# Antibody Fv mutations against a bacterial GYD family protein

Target, a bacterial GYD family protein: MALYMTQFSYSSDAWAALAKRPEDRGKVFGALVERFGGKFHDIYYCFGDYDGLVMYEAPDNATAAAIVVAATSPGHLKATKTTPLFTMSDAMELLRRAGGVSYRAPA

Starting Fv, with heavy (HC) and light (LC) chains each numbered sequentially: VH: QVQLVQSGAEVKKPGASVKVSCKAFGYTFTRYYIHWVRQAPGQGLEWVGWINIRFGNTNYAQKFQGRVTMTRDTSISTAYMELSRLRSDDTAVYYCARDHYAGNALAIWGQGTMVTVSS VL: DIQMTQSPSSVSASVGDRVTIACRASESITYALNWYQQRPGKAPQLLIYAAATLQSGVPSRFSGSGSGTDFTLTINSLQPEDFATYYCQQGKKNPLTFGGGTKLEIK

Predicted structure:
């Protein structure tokens, strides 16, 4: 399984609906992830270019893409950005591999 | 420190139900999934399913669909597995286990609960 | 479902020996391979996760390698406490599945 972060933004209509009737979108998105064989970890709301982020695992990139397409298909999200993540364990291994080679920068 | 403590052994008749508890200590219970794994006497390990503690969502192995229910009570840091319509081949030690935050490695195991189904 | 095949099913060895246990997945699980030790009458204990990463507190005489479908657990310089049953487990897809186990016995 691979780890992903998806940042998302709601439409104005979605925000209005959520403000009127708040709900835990983590339960709903988590169920979607789990239907695709993934694991759901966290949802956070934030301010900036995006309105929030979710952290989840999926079996592969194609499955993560399917999850994002399914989540956006109702039209309540105006933007998403999905970033594959590496655990510290993954990062330690890739750093050991990278540290074993030399690379010459362009002159 | 970090541990999972399970309820005691159970003896049941065929057709009955059993509910095994798993109390968590020493970590933030809602950050992890709890898995259930069973082991028949002299046999290997068989995954039963998991529960997402934070959100309550579950996933069960196909052979247990319709007979198993996994729940939790976050106020007392306890997960439960209920298995219904018991039959003799359900006789096994049932373990709860906590995964890692990422991946599906089972890092912390309970001591196991023997469930014996006999006629 | 992903089948996990362990070999050998049992092995006899002496204290100080080097032992190698193999695990094969029926399809690629990338690095999502975990190893467990189970002493008689005890719960399993995680030894290695992500194919090669030692769990905290596990002695360095244990090592794991492999990716894709073929994986190996190696125990260097066996100690008396290492005589137990060893299981591999894939963590890539539900249902999670275990190998049939390898019983390591004292010669």
């Amino acid at each position: 399984m691979a780890l992903y972060m998806t940042q998302f933004s709601y439409s104005s209509d979605a925000w209005a609906a959520l403000a009127k009737r708040p709900e835990d979108r983590g339960k709903v998105f988590g169920a979607l992830v789990e239907r695709f064989g993934g694991k759901f970890h966290d949802i956070y709301y934030c301010f900036g270019d995006y309105d929030g982020l979710v952290m989840y695992e999926a079996p592969d990139n194609a499955t993560a893409a399917a999850i994002v397409v399914a989540a956006t298909s109702p039209g309540h999200l105006k933007a998403t950005k999905t970033t594959p993540l590496f655990t510290m364990s993954d990062a330690m291994e890739l750093l050991r591999r990278a540290g074993g080679v030399s690379y010459r920068a362009p002159a | 420190q970090v541990q999972l403590v399970q309820s005691g052994a159970e003896v049941k008749k065929p057709g009955a139900s059993v509910k095994v508890s798993c109390k968590a200590f020493g970590y933030t219970f809602t950050r992890y999934y709890i898995h259930w794994v069973r082991q028949a006497p002299g046999q290997g390990l068989e995954w039963v399913g998991w529960i997402n503690i934070r959100f309550g969502n579950t996933n069960y192995a196909q052979k247990f669909q319709g007979r198993v229910t996994m729940t939790r009570d976050t106020s007392i840091s306890t997960a439960y597995m209920e298995l219904s319509r018991l039959r003799s081949d359900d006789t096994a030690v049932y373990y709860c286990a906590r995964d890692h935050y990422a991946g599906n490695a089972l890092a912390i195991w309970g001591q196991g609960t023997m469930v014996t189904v006999s006629s | 479902d992903i089948q996990m095949t362990q070999s050998p099913s049992s092995v006899s060895a002496s204290v100080g020996d080097r032992v190698t246990i193999a695990c094969r997945a029926s399809e690629s699980i990338t690095y999502a391979l975990n190893w467990y030790q189970q002493r008689p009458g005890k719960a399993p204990q995680l030894l290695i996760y992500a194919a090669a990463t030692l769990q905290s507190g596990v002695p360095s005489r244990f090592s794991g390698s492999g990716s894709g479908t073929d994986f190996t657990l190696t125990i260097n310089s066996l100690q008396p406490e290492d005589f137990a049953t060893y299981y591999c487990q894939q963590g890539k897809k539900n249902p999670l599945t275990f190998g049939g186990g390898t019983k390591l016995e004292i010669k």

All structures and binding outcomes here are computed predictions, not laboratory measurements.

## Mutant 1: HC p.Asn57Leu

HC Asn57, in CDR-H2, hydrogen-bonds to and rests against target Glu34. With leucine, predicted affinity rises, and this mutant becomes the parent.

Leu57 lies against target Gly30 and Ala31, a helical patch whose small nonpolar residues probably suit a hydrophobic partner. HC Trp50 gains a hydrogen bond to target Glu34, while HC Asn52 loses one.

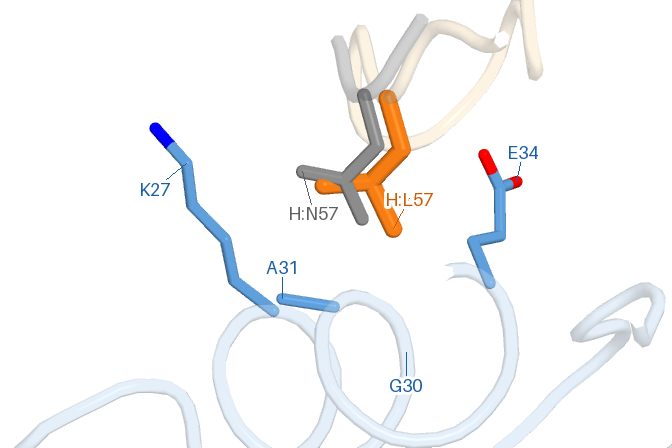
HC p.Asn57Leu, with the old side chain gray, the new one orange, and target Lys27, Gly30, Ala31 and Glu34 blue. Here and below, any dashes link polar atoms that lie close in one sampled model; the description keeps to bonds found in a majority of the models.

## Mutant 2: HC p.Arg54Ser and HC p.Asn59His

In CDR-H2, Arg54 forms a salt bridge with target Asp42, and Asn59 grazes target Glu34. The pair is predicted to bind worse, so the parent stays.

No reliable pose emerges. Losing the salt bridge is a plausible cost, but neither mutation is tested alone.

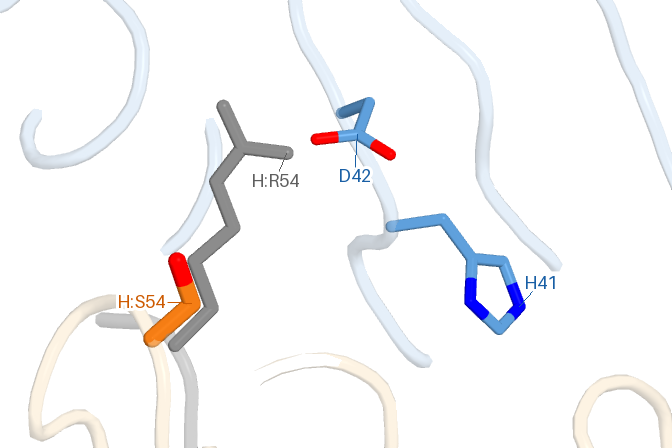
HC p.Arg54Ser beside target His41 and Asp42.

## Mutant 3: HC p.Phe55Gln and LC p.Thr53Gln

HC Phe55 nestles against target Gly26, Lys27 and Phe40, while LC Thr53 only brushes target Ser89. Predicted affinity falls sharply, and both mutations are dropped.

The new contacts are uncertain. Polar glutamine may be a poor substitute for the aromatic ring, though the LC change could contribute.

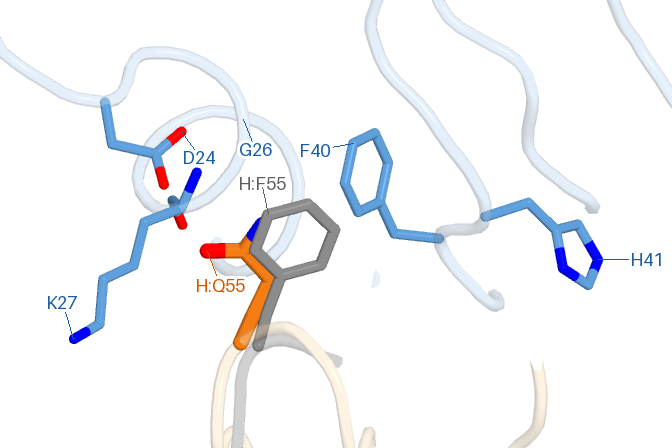
HC p.Phe55Gln near target Gly26, Lys27 and Phe40.

## Mutant 4: HC p.Gly103Ala

The backbone of HC Gly103, in CDR-H3, hydrogen-bonds to target Lys39 and Glu57. Alanine is computed to be strongly unfavorable and is discarded.

The mutant cannot be placed with confidence. An added methyl may crowd this close approach or disfavor a backbone shape that glycine allows.

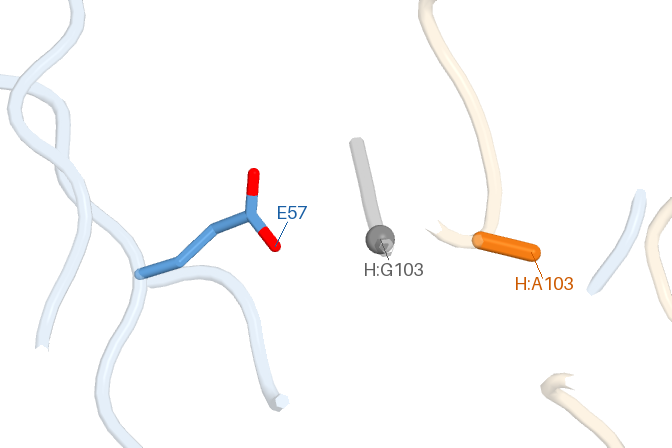
HC p.Gly103Ala next to target Glu57.

## Mutant 5: HC p.Asp99Ser

HC Asp99, also in CDR-H3, makes a salt bridge with target Lys39. Predicted affinity is lower with serine, so aspartate remains.

There is no dependable structure, but a neutral serine presumably leaves the lysine's charge less well compensated.

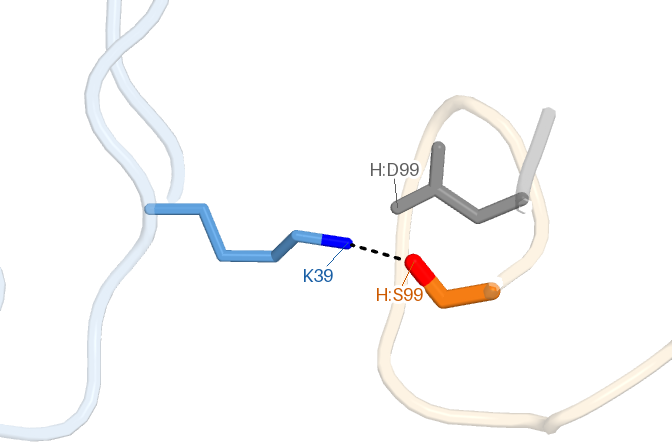
HC p.Asp99Ser with target Lys39.

## Mutant 6: HC p.Tyr101Arg

HC Tyr101 leans on target His41 and hydrogen-bonds to it through its own backbone. Arginine leaves predicted affinity about the same, and the parent is kept.

Arg101 preserves the backbone bond and trades the packing for a salt bridge with target Asp42. The gain and loss may roughly cancel.

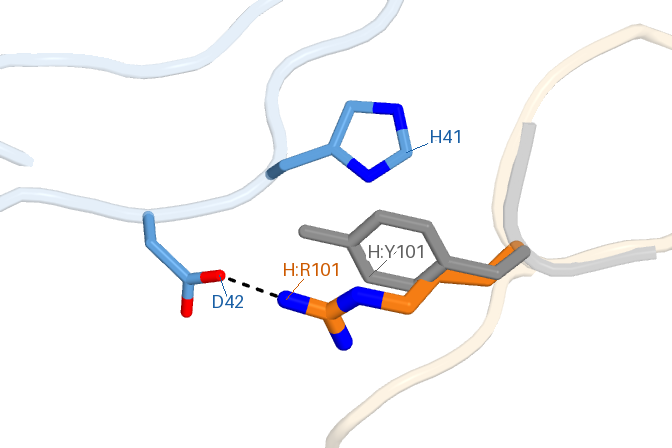
HC p.Tyr101Arg alongside target His41 and Asp42.

## Mutant 7: HC p.Tyr33Arg and HC p.Arg54Lys

HC Tyr33, in CDR-H1, hydrogen-bonds to target Glu34 and the Phe40 backbone and lies against target Lys39. HC Arg54 pairs with target Asp42. This mutant is predicted to bind worse and is set aside.

Its pose is unresolved. Lysine conserves the charge at position 54, making the lost tyrosine the likelier cause, although this pair cannot establish that.

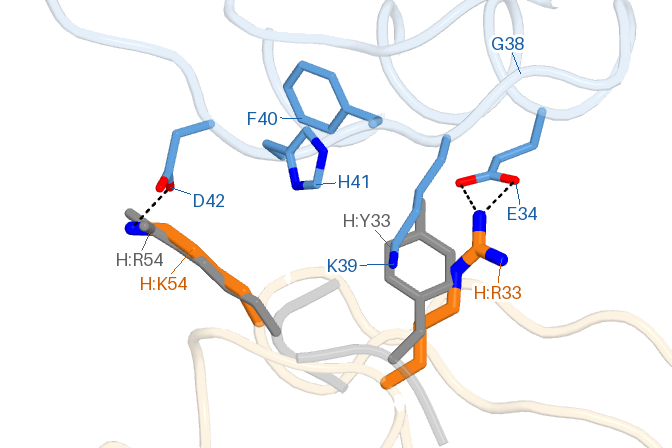
HC p.Tyr33Arg and HC p.Arg54Lys near target Glu34, Lys39, Phe40 and Asp42.

## Mutant 8: LC p.Lys92Asn

LC Lys92, in CDR-L3, rests on target Pro59. The mutation is computed to be roughly neutral and is not adopted here.

Asn92 instead hydrogen-bonds to the backbone of target Met1, apparently exchanging one contact for another of similar value.

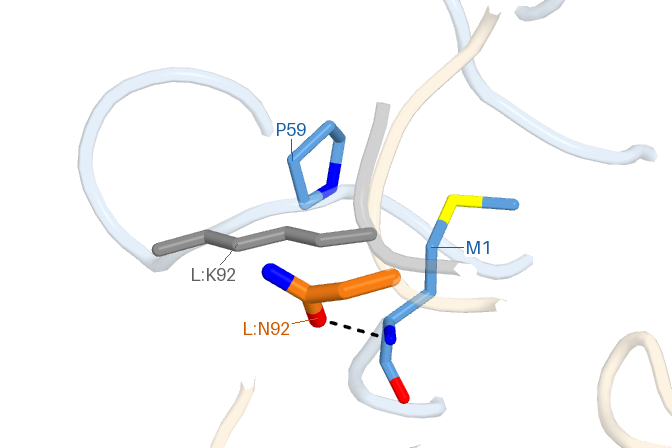
LC p.Lys92Asn with target Met1 and Pro59.

## Mutant 9: HC p.Tyr33Arg

HC Tyr33, which engages target Glu34, Lys39 and Phe40, is now replaced alone. Predicted affinity falls steeply, and tyrosine stays.

No trustworthy pose results. Arginine probably cannot reproduce the ring's packing and hydrogen bonds, and it brings positive charge near target Lys39. The contacts do not explain why mutant 7 suffers less.

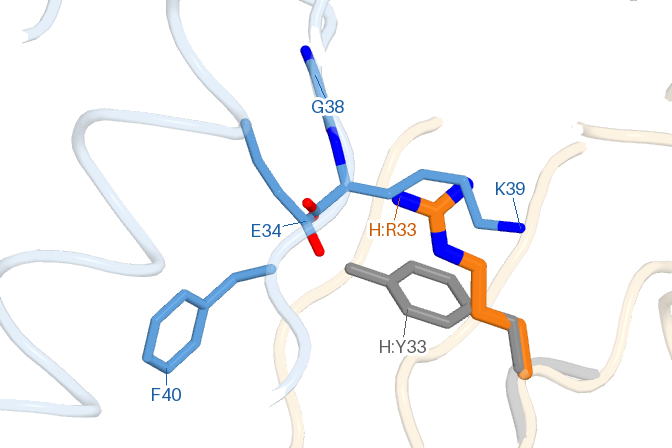
HC p.Tyr33Arg laid onto the parent's pose, with target Glu34, Gly38, Lys39 and Phe40.

## Mutant 10: HC p.Asn52Gly

HC Asn52 hydrogen-bonds to the backbone of target Phe40. The glycine mutant is predicted to bind far worse, leaving the parent in place.

The binding geometry is unclear. Removing the amide likely costs that bond and may also loosen CDR-H2.

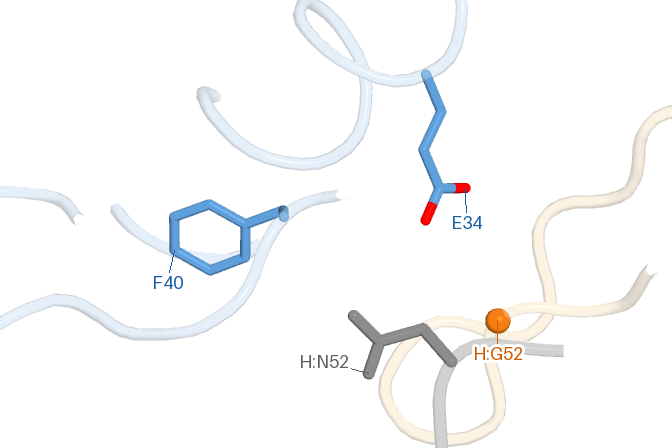
HC p.Asn52Gly near target Glu34 and Phe40.

## Mutant 11: LC p.Thr53Lys and LC p.Lys92Asn

LC Thr53, in CDR-L2, scarcely reaches target Ser89, and LC Lys92 contacts target Pro59. Together the mutations are computed to be favorable, giving a new parent.

Lys53 hydrogen-bonds to target Ser89 and forms a salt bridge with target Asp90. Asn92 bonds to the target Met1 backbone while retaining the Pro59 contact, and LC Asn94 now reaches target Gly37. Since p.Lys92Asn alone is neutral, the new charge pair probably drives the gain, though the mutations may cooperate.

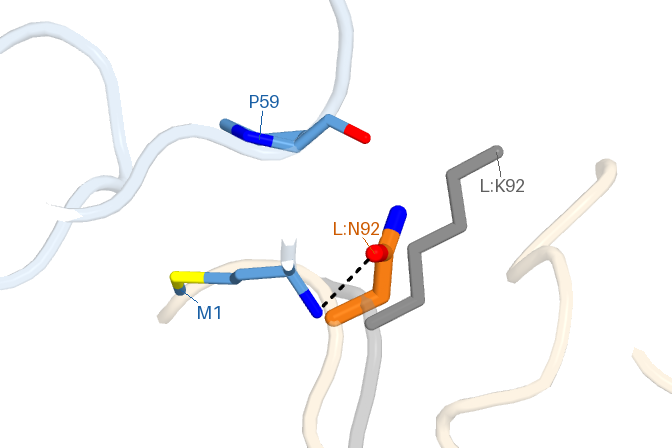
LC p.Lys92Asn beside target Met1 and Pro59.

## Mutant 12: HC p.Phe55Tyr and LC p.Asn94Val

In this parent, HC Phe55 touches target Asp24, Gly26 and Phe40. LC Asn94 sits against target Gly37 and hydrogen-bonds to the Gly37 and Gly38 backbones. Predicted affinity is higher, and both mutations carry forward.

Tyr55 packs against target Gly26, Lys27 and Phe40 and adds a hydrogen bond to target Asp42. Val94 gives up the backbone bonds but stays against target Gly37. Either the added hydroxyl or valine's compact nonpolar surface could account for the gain.

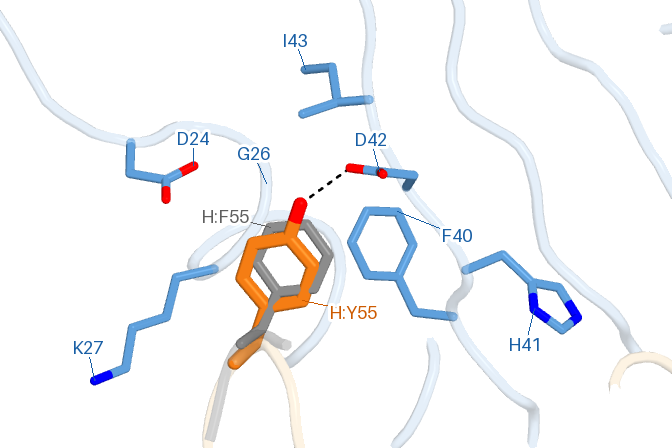
HC p.Phe55Tyr among target Asp24, Gly26, Lys27, Phe40 and Asp42.

## Mutant 13: LC p.Lys53Leu and LC p.Val94Lys

LC Lys53 engages target Ser89 and Asp90, while LC Val94 rests on target Gly37. Predicted affinity is much lower, so neither mutation is kept.

Leu53 merely skims target Ser89. Lys94 gains a salt bridge to target Glu34, but HC Asn52 and HC Gly103 lose their bonds to target Phe40 and Glu57, respectively. The new bridge seems unable to offset these losses and that of the Asp90 pairing.

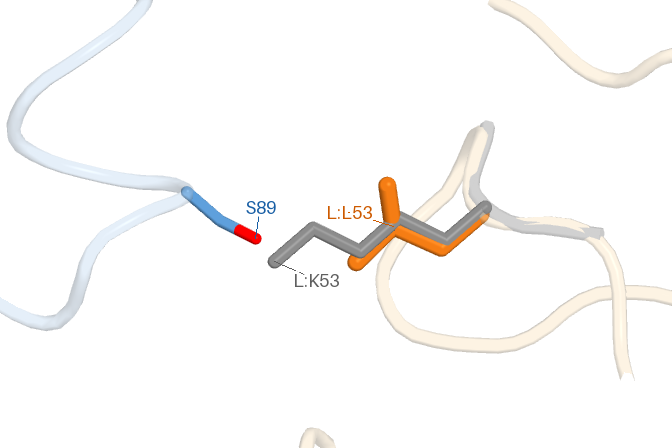
LC p.Lys53Leu near target Ser89, with the parent laid onto the mutant's pose.

## Mutant 14: HC p.Tyr55Met and LC p.Ala32Ile

HC Tyr55 contacts target Gly26, Lys27, Phe40 and Asp42, and LC Ala32, in CDR-L1, lightly touches target Met1. The combination is computed to be highly unfavorable and is dropped.

No convincing pose is found. As in mutant 3, a large loss accompanies removal of the ring at HC 55, but crowding by isoleucine is also possible.

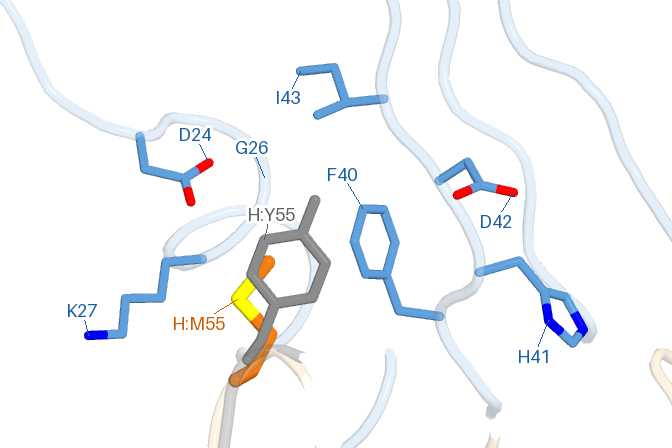
HC p.Tyr55Met with target Gly26, Lys27, Phe40 and Asp42.

## Mutant 15: HC p.Ala107Val

HC Ala107, in CDR-H3, has no stable contact with the target. Predicted affinity rises with valine, which joins the parent.

Val107 makes no lasting contact either, although HC Arg54 gains a hydrogen bond to the target His41 backbone. Direct contacts at 107 do not explain the result; valine may help support the loop.

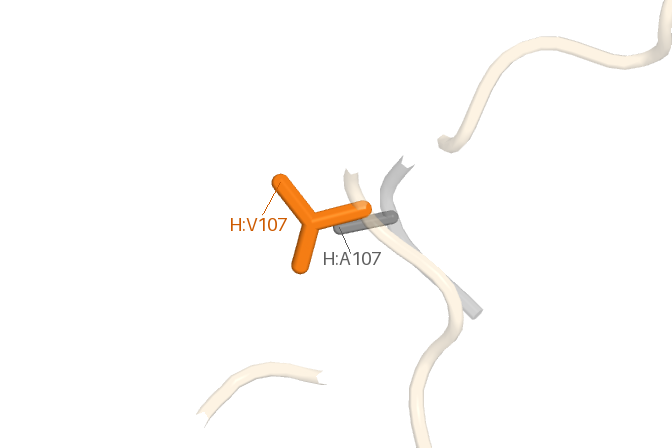
HC p.Ala107Val, with no target residue close enough to draw.

## Mutant 16: HC p.Tyr101Pro

HC Tyr101 now hydrogen-bonds to target Asp42, besides its packing and backbone bond with target His41. Proline is predicted to bind much worse, and the parent stands.

Pro101 hardly meets target His41, and HC Arg54 loses its bond there too. Proline lacks an amide hydrogen and restricts the backbone. Given that arginine is tolerated, the backbone interaction probably matters more than the ring.

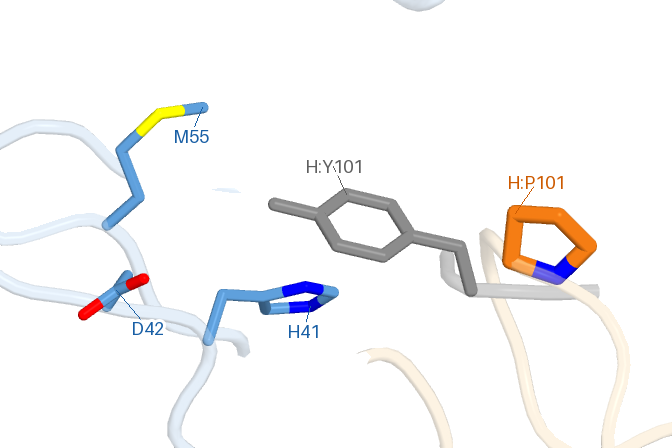
HC p.Tyr101Pro near target His41, Asp42 and Met55.

## Mutant 17: HC p.Leu57Asn

HC Leu57 covers target Gly30 and Ala31, and this mutation restores the starting residue. Predicted affinity falls, so leucine is retained.

Asn57 bonds to the target Lys27 backbone and touches Gly30 but leaves Ala31. Among other shifts, HC Trp50 loses its bond to target Glu34. Together with mutant 1, this suggests that the helix prefers nonpolar packing here.

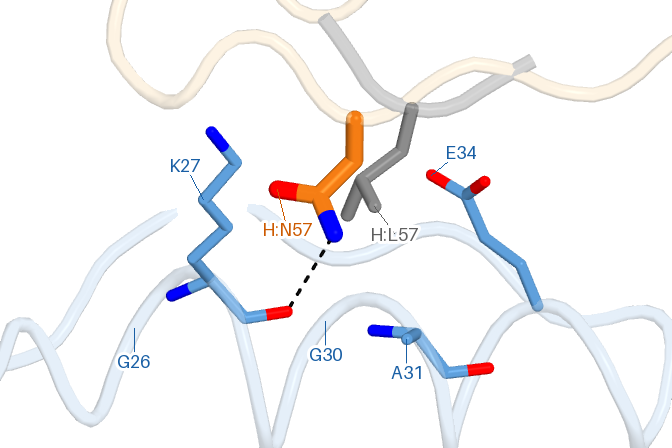
HC p.Leu57Asn beside target Lys27, Gly30, Ala31 and Glu34.

## Mutant 18: LC p.Lys93Tyr

LC Lys93, in CDR-L3, lies against target Pro59. The tyrosine mutant is predicted to bind better and becomes the parent.

Tyr93 keeps that contact, and its aromatic face plausibly suits proline better than a flexible lysine does. New hydrogen bonds also link LC Asn92 to the target Pro59 backbone and HC Asn59 to the target Glu34 backbone.

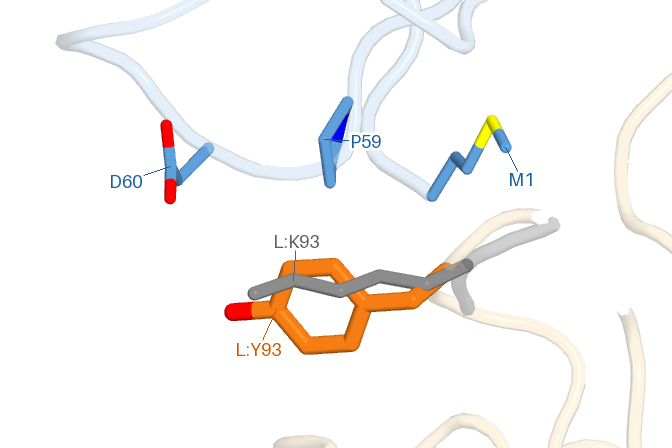
LC p.Lys93Tyr with target Met1, Pro59 and Asp60.

## The resulting design

Mutant 18 is the best overall and is predicted to bind far better than the start, with a confidently modelled interface. It carries HC p.Phe55Tyr, p.Asn57Leu and p.Ala107Val, plus LC p.Thr53Lys, p.Lys92Asn, p.Lys93Tyr and p.Asn94Val.

Final sequence: VH: QVQLVQSGAEVKKPGASVKVSCKAFGYTFTRYYIHWVRQAPGQGLEWVGWINIRYGLTNYAQKFQGRVTMTRDTSISTAYMELSRLRSDDTAVYYCARDHYAGNALVIWGQGTMVTVSS VL: DIQMTQSPSSVSASVGDRVTIACRASESITYALNWYQQRPGKAPQLLIYAAAKLQSGVPSRFSGSGSGTDFTLTINSLQPEDFATYYCQQGNYVPLTFGGGTKLEIK

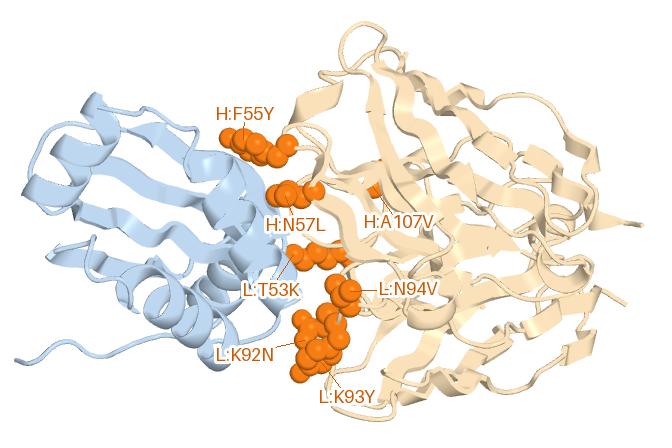
The whole final complex, with the target pale blue, the binder pale orange, and side chains that differ from the start as orange spheres.

## What this target wants

The predictions favor an HC anchored on the target strand from Lys39 to Asp42. HC Tyr33 and Asn52 bond to its backbone, while HC Asp99 and, less certainly, Arg54 supply useful opposite charges. CDR-H3 fares best with glycine at 103, valine at 107 and a residue at 101 that preserves the backbone bond. Along the neighboring target helix, the models favor hydrophobic leucine at HC 57 and probably an aromatic ring at HC 55.

On the LC, they favor a positive side chain at 53 facing target Asp90 and an aromatic one at 93 against target Pro59. LC Asn92 and Val94 are compatible, though neither shows a benefit in isolation.

The predictions argue against arginine at HC 33, glycine at HC 52, loss of the acid at HC 99, proline at HC 101 and even a methyl at HC 103. They also caution against gaining a new salt bridge at the expense of established contacts.